# Substitutions in a minibinder against a Flavobacterium RES domain protein

The target was a RES domain-containing protein from Flavobacterium, possibly a single domain of it.

Target sequence: MITVYNIRLEKYAGTLEASGRANRWNRQDEFVLYGASHISLAALELLAGTSLKPLAGKYVVLEIAIDVTDFARVDPRKLPENWRHVDAYADLQKLGSRWYQSKIDLVLQVPSAVVPYEYNYLVDTKHPDFAMRCRILRQLPFDFDNRFVAKNENK

Starting binder: MKMTLEEFRQMVSNPRFFFYEANVDTAIDFIAEFLGLDEEGLKKLRKMSNEEILEFLRENGLLF

The predicted pose of the binder on its target:
């Protein structure tokens, strides 16, 4: 069993649905849930998309249990040198799409482009085993530290 | 959301913004509030691809 973390707005935290929107490791209409190895990594992933200025909102951390004994892995040493750059997205999406379309492994472990010594875990929400093996353990309220939030802070 | 329209436009113009699901959900919430969309309009936005959202923003004068 592995435990992974995903930060969402509270209003969207009730299910483990994936949007199917393209991301670093999946193409459009591939329904992949991204979970970080740590809550701190999940927070950094969100901040990277907002230039370290998170939008105000009621966030929760989803703590997700995945009942697997093994998973597919991307070897970072086999990635193109520019894999952390936006120019590599097409190459990364090709790798992730192969995993997703095969329906062999429920989970793909990938390096984080934000903290490359840590991992994100991709979960195929259309895999036959998804409903049986994946569940939300907790929903934890999450507020970014006031030093990250935009102006007009109280004190 | 306490974001201004100008701040919103600057953020969604960053191509990395749309590769973080919580950011997309926040943008969708902003759009729905700004345009006065009901629950069905919100559900429609949530089913759009990143490219469809960007086109929707242009059509509604939220992005140039």
């Amino acid at each position: 069993m592995i435990t992974v973390y995903n930060i969402r707005l509270e209003k969207y935290a009730g299910t483990l649905e994936a949007s199917g929107r393209a991301n670093r490791w999946n193409r459009q209409d591939e329904f992949v849930l991204y979970g970080a190895s740590h809550i701190s990594l999940a927070a950094l992933e969100l901040l990277a998309g907002t230039s370290l200025k998170p939008l105000a909102g009621k966030y929760v951390v989803l703590e997700i249990a995945i009942d697997v004994t093994d998973f597919a892995r991307v070897d970072p040493r086999k990635l193109p040198e520019n894999w952390r750059h936006v120019d590599a997205y097409a190459d990364l999406q090709k790798l992730g799409s192969r995993w997703y379309q095969s329906k062999i492994d429920l989970v793909l472990q990938v390096p984080s482009a934000v903290v490359p010594y840590e991992y994100n875990y991709l979960v195929d929400t259309k895999h036959p085993d998804f409903a049986m093996r994946c569940r939300i353990l907790r929903q934890l309220p999450f507020d970014f530290d006031n030093r990250f939030v935009a102006k007009n802070e109280n004190k | 959301m306490k974001m201004t329209l100008e701040e919103f436009r600057q953020m969604v113009s960053n191509p990395r913004f749309f590769f973080y699901e919580a950011n997309v959900d926040t943008a969708i919430d902003f759009i729905a509030e700004f345009l006065g969309l009901d629950e069905e309009g919100l559900k429609k936005l949530r089913k759009m691809s990143n490219e469809e959202i960007l086109e929707f923003l242009r059509e509604n004068g939220l992005l140039f």

All structures and binding changes here were predicted by a computational model, not measured.

## M11F, N23A and F34Q

In predicted binding, this mutant improved on the starting design. Binder M11 had rested against target L55, and the broader phenylalanine reached T50 as well, plausibly burying more nonpolar surface. Binder position 23 still only grazed the target, and position 34 made no lasting contact. Elsewhere, binder T26 gained a hydrogen bond to target Y59. No substitution could be credited alone, and all three entered the template, the design on which further mutants were built.

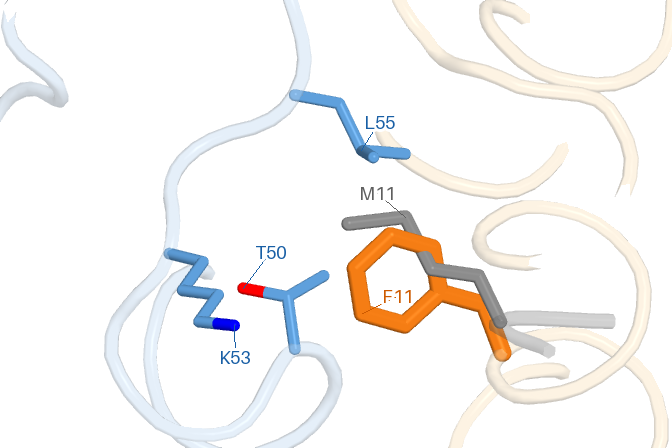
M11F near target T50, K53 and L55, with the old side chain gray, the new one orange and target residues blue. Each close-up shows one of several predicted models, with close polar atoms joined by dashes; only those that persist from model to model count as bonds in the text.

## A23K and R46T

The binder bearing A23K and R46T was predicted to engage the target about as tightly as the template. Its new lysine hydrogen-bonded to the backbone of target L46 and A48, but T46 lost the arginine's packing against target Y12. Gains and losses may have cancelled, and the template was kept.

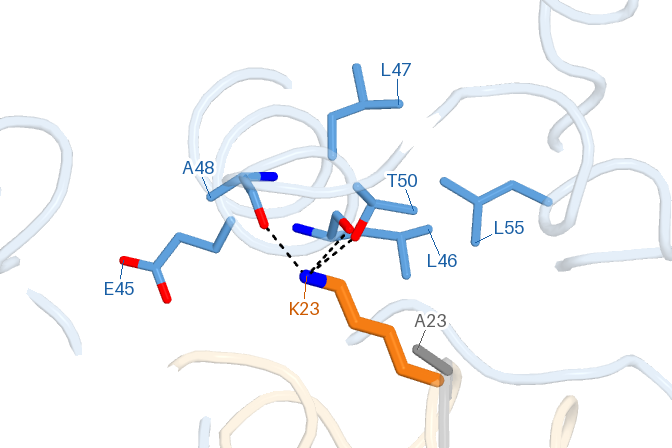
A23K beside target L46, A48 and T50.

## Q10K and F19E

With Q10K and F19E, binding rose, according to the model. Binder F19 had lain against target N23, R24 and Y89. Glutamate kept contact with Y89 while forming a hydrogen bond to it, a salt bridge with R24 and a backbone hydrogen bond to N23. An acid suits such cationic, polar surroundings. Binder position 10 stayed clear of the target, making F19E the likelier cause, and both were carried forward.

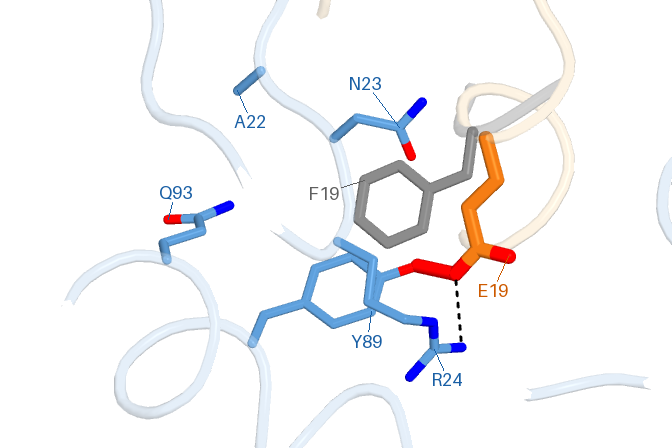
F19E among target N23, R24 and Y89.

## F17Q, E19Q and D29E

This mutant underperformed the template in the prediction. Binder Q19 still hydrogen-bonded to target R24 and Y89, but a neutral amide cannot form a salt bridge, which may explain the decline. Binder E29 preserved the salt bridge with target K11, and Q17 touched the target as lightly as F17 had.

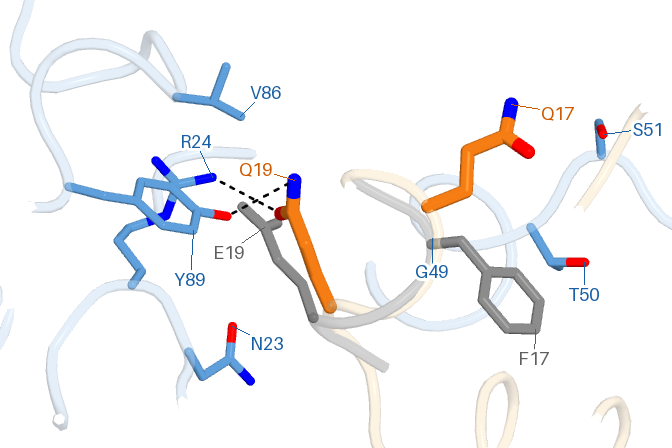
E19Q and F17Q near target R24, T50 and Y89.

## V24Y and I53Y

For modelled binding, V24Y with I53Y was a large step backward. Binder Y24 pressed against target R21, which valine had only brushed, while Y53 had no lasting contact. R21 lost its salt bridge with binder D25 and its backbone hydrogen bond with binder R46, suggesting that added bulk disturbed the arginine's partners.

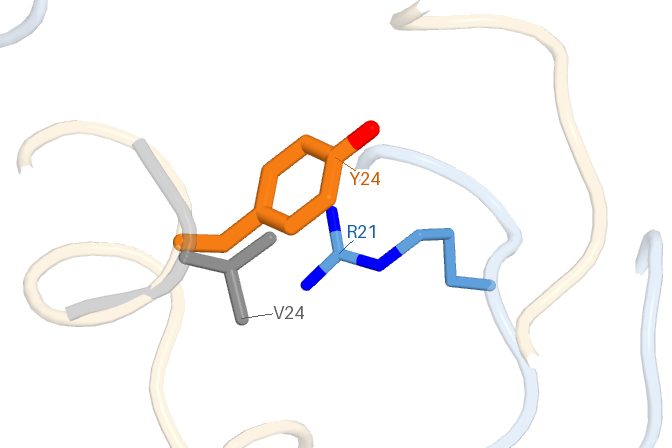
V24Y next to target R21.

## F18M and Y20S

The binder carrying F18M and Y20S was expected to hold the target less tightly than the template. Its Y20 had lain against target E45 and L46, whereas serine reached only L46. Position 18 skimmed target N23 before and after. The contacts did not settle which substitution was responsible.

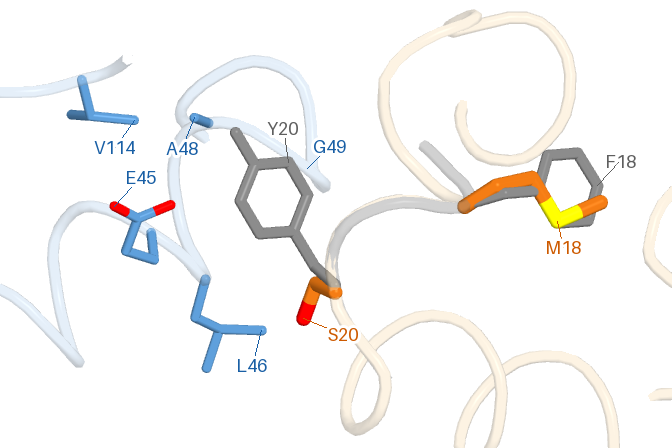
Y20S and F18M with target E45, L46 and G49.

## V24Q and S49Y

With V24Q and S49Y, computed binding dropped steeply. Binder Q24 gained a hydrogen bond to target R21, but that arginine lost its salt bridges with binder E21 and D25. A neutral partner was probably poor compensation for charged ones. Binder Y49 sat against target Q28, as serine had.

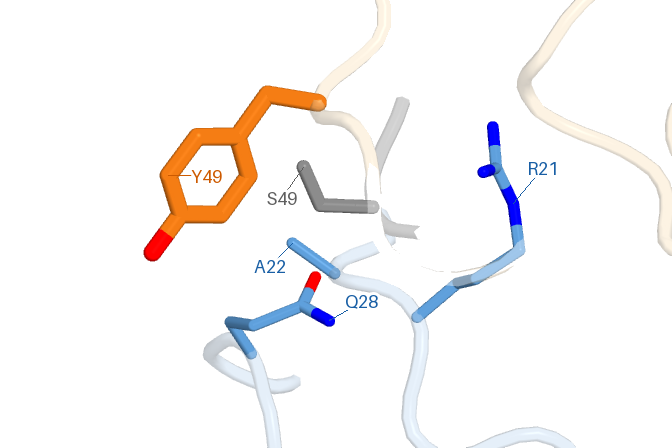
S49Y near target R21, A22 and Q28.

## F17L, V24I and R46K

Despite its conservative chemistry, this mutant fell short of the template in the model. Binder K46 reproduced the arginine's contacts with target Y12 and R21, I24 leaned more firmly on R21, and L17 lost a faint contact with target T50. These small shifts offered no clear explanation.

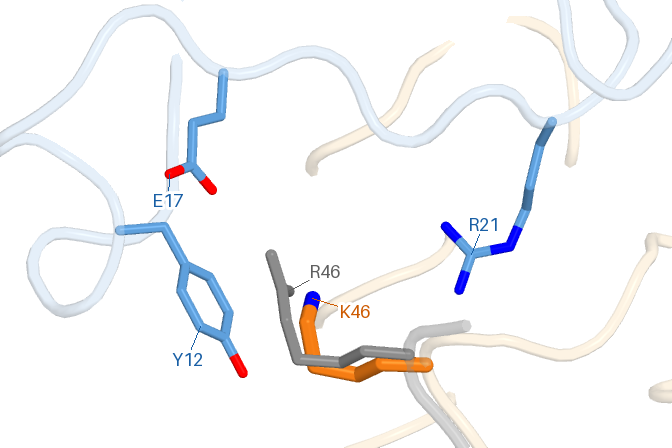
R46K beside target Y12 and R21.

## Y20H and E21Y

In predicted binding, Y20H with E21Y was a major setback. Binder H20 retained the tyrosine's contacts and added target I7. Binder Y21, however, lay against target R8, giving up the glutamate's hydrogen bond to S19 and salt bridge with R21. Binder D25 also lost its bridge to R21, so the collapse of this charged network was a likely cause.

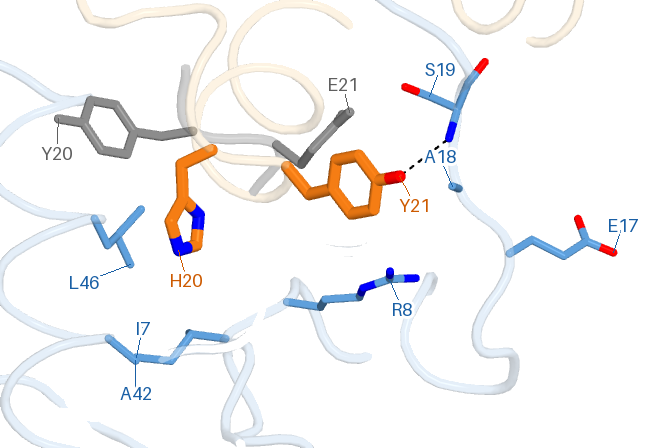
Y20H and E21Y near target I7, R8, S19 and L46.

## F17T and F18S

The mutant bearing F17T and F18S was predicted to bind far less tightly than the template. Both phenylalanines had touched the target only lightly, yet without them binder F11 lost contact with target T50 and K53, and binder E19 no longer packed against target Y89. The rings may have braced the binder's own structure.

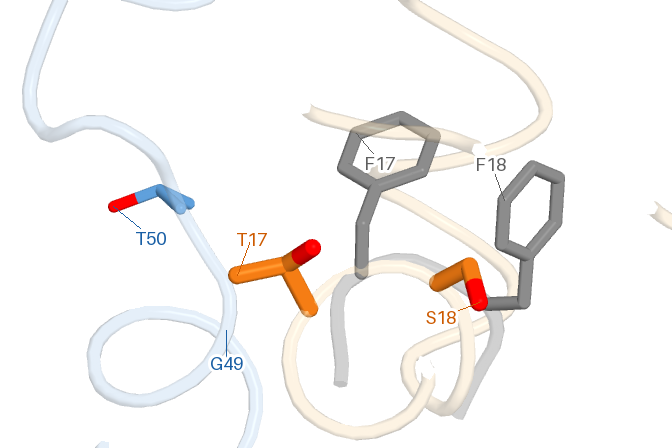
F17T and F18S near target G49 and T50.

## L42Y and I53Q

With L42Y and I53Q, binding fell in the model. Binder Y42 hydrogen-bonded to target K11 and Y12, which leucine had merely grazed, and position 53 remained at the fringe of target R21. The added bonds did not explain the decline; losing aliphatic side chains might have loosened the binder's core.

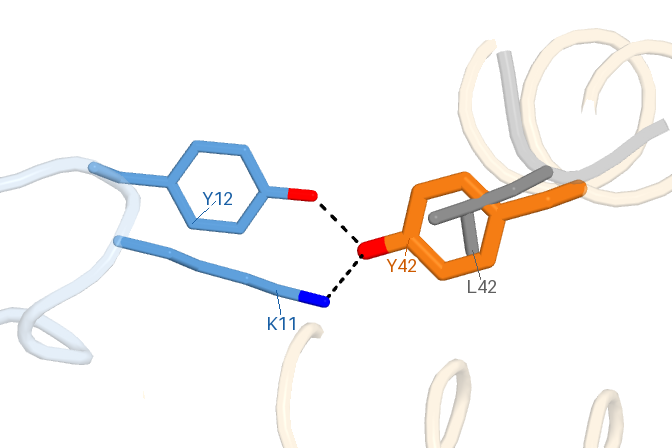
L42Y beside target K11 and Y12.

## E19M and M48F

This mutant was computed to perform worse than the template. Binder M19 kept the backbone hydrogen bond to target N23 and the packing against Y89, but lost the salt bridge with R24 and the hydrogen bond to Y89. Position 48 hardly met the target either way, pointing to the missing carboxylate.

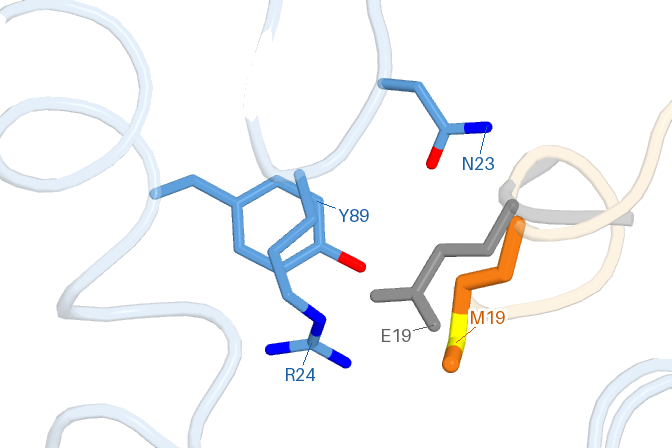
E19M among target N23, R24 and Y89.

## F11P and F18H

For predicted binding, F11P with F18H was a long step down. Binder F11 had covered target T50 and K53, whereas proline only brushed S51. Proline also lacks the backbone NH that a helix uses, so it may have distorted the binder's first helix. Binder H18 remained peripheral.

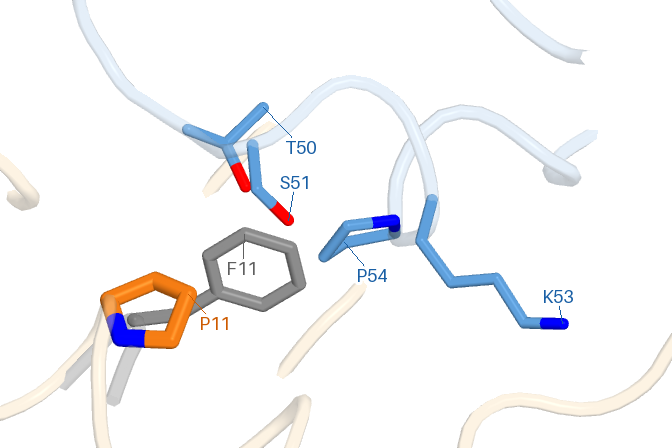
F11P near target T50, S51 and K53.

## Y20N and L57A

The binder bearing Y20N and L57A was predicted to engage the target more tightly than the template. Its N20 kept contact with target L46 but not E45, position 57 stayed off the interface, and binder E7 gained a salt bridge with target K53. Smaller size alone was an unconvincing explanation, since the Y20S mutant had similar contacts at position 20 and fared worse. The cause remained unclear, and both substitutions joined the template.

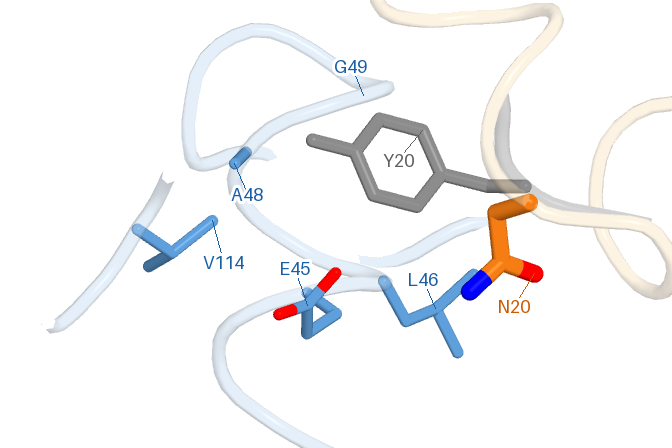
Y20N beside target E45 and L46.

## F17Q, F18M and L42W

With these substitutions, modelled binding dropped sharply from the new template. Binder Q17 still met target T50, M18 drifted off the target, and W42 settled against target Y12. Meanwhile, binder F11, T26 and N50 lost packing contacts. Such scattered losses suggested a shift in the binder's fold or seating.

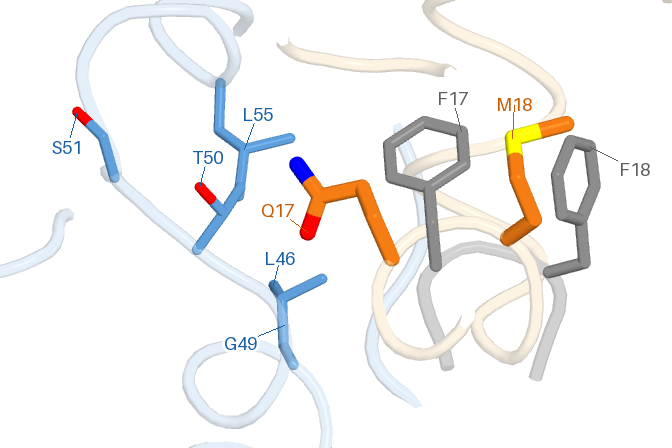
F17Q and F18M near target G49, T50 and L55.

## E19T and S49H

This mutant greatly underperformed the template in the prediction. Binder T19 retained the backbone hydrogen bond to target N23 but, being short and neutral, formed neither the salt bridge with R24 nor the hydrogen bond to Y89. Binder H49 still met target Q28, so its share of the loss was uncertain.

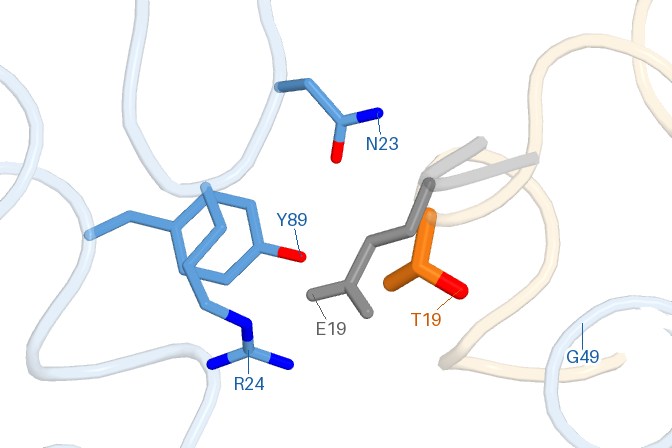
E19T among target N23, R24 and Y89.

## R16M and S49D

In computed binding, R16M with S49D was a step backward. Methionine removed the binder's positive charge from beside target R24, which ought to relieve repulsion, and D49 stayed against target Q28. Binder N50 lost its packing against target R21, but the contacts otherwise explained little.

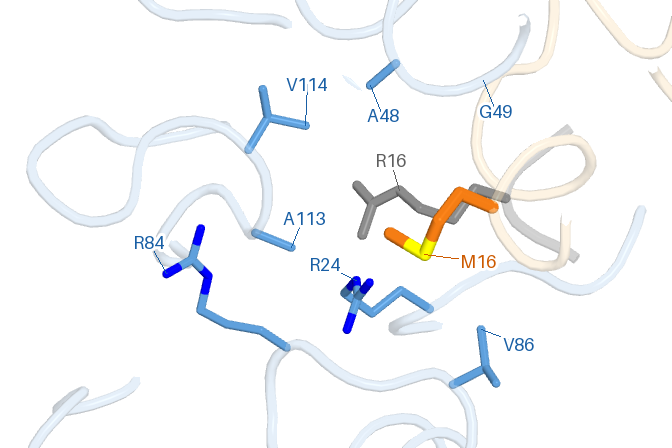
R16M near target R24, A48 and G49.

## F17N, E19Y and D25M

This mutant was expected to bind far less tightly than the template. The model could not place it reliably, so its new contacts were unknown. It lacked the binder acids that had paired with target R24 and R21, along with the ring that had rested on target T50.

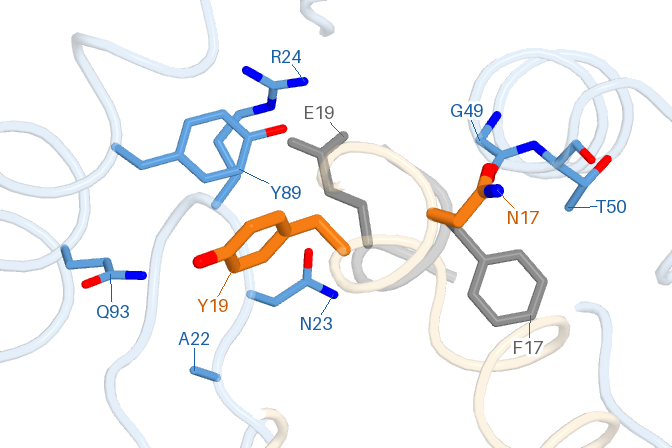
E19Y and F17N with target R24, T50 and Y89.

## E19I and D25I

With E19I and D25I, predicted binding fell drastically, and again no trustworthy docked arrangement emerged. Isoleucine could replace neither binder E19's salt bridge with target R24 nor binder D25's with target R21. Because F17 was retained here, losing the two acids appeared sufficient to unsettle the complex.

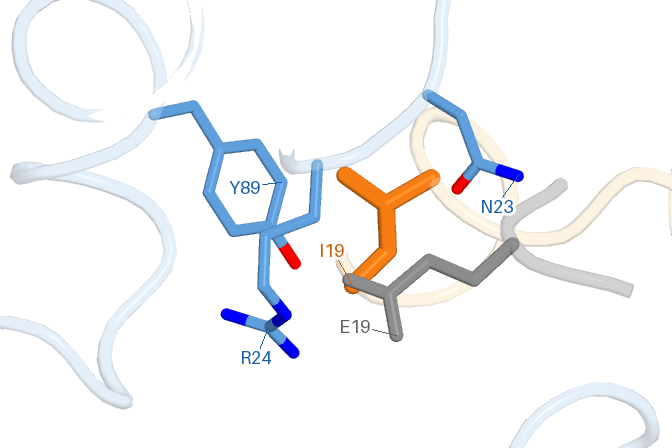
E19I near target N23, R24 and Y89.

## The final design

The best design carried Q10K, M11F, F19E, Y20N, N23A, F34Q and L57A. It was predicted to bind far better than the starting binder, with a confidently modelled interface.

Final binder: MKMTLEEFRKFVSNPRFFENEAAVDTAIDFIAEQLGLDEEGLKKLRKMSNEEILEFARENGLLF

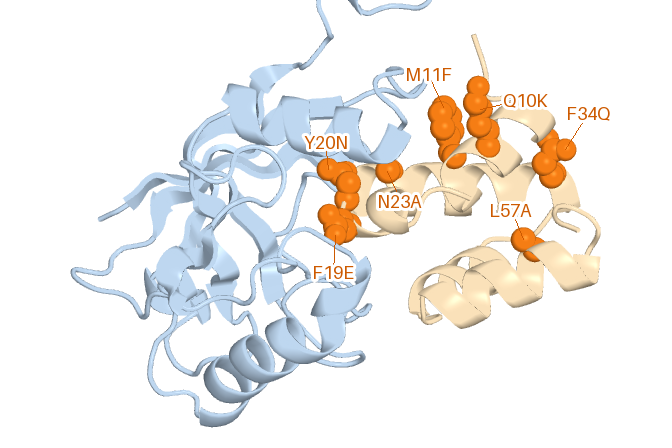
The final complex, with the target pale blue, the binder pale orange and the side chains that differ from the start as orange spheres.

## What this target wants from a binder

The predictions favored acids facing the target's basic residues. Glutamate at binder position 19 paired with target R24 and hydrogen-bonded to Y89, and every mutant that replaced it did worse. Binder E21 and D25 held target R21, while D29 paired with target K11 and E7 with target K53.

Around these charges, the model favored phenylalanine at binder position 11, against target T50 and L55, and asparagine at 20, beside target L46. Binder T26 hydrogen-bonded to target Y59, and binder R46 lay against target Y12. Retaining binder F17, F18, V24 and S49 also looked preferable, despite their modest contacts.

The predictions disfavored neutralizing the acids at binder positions 19, 21 and 25, enlarging position 24 beside target R21, and putting proline at 11. Extra hydrogen bonds were no guarantee of better predicted binding, especially when salt bridges were lost. Since substitutions were always tested together, these preferences for individual positions remained inferences.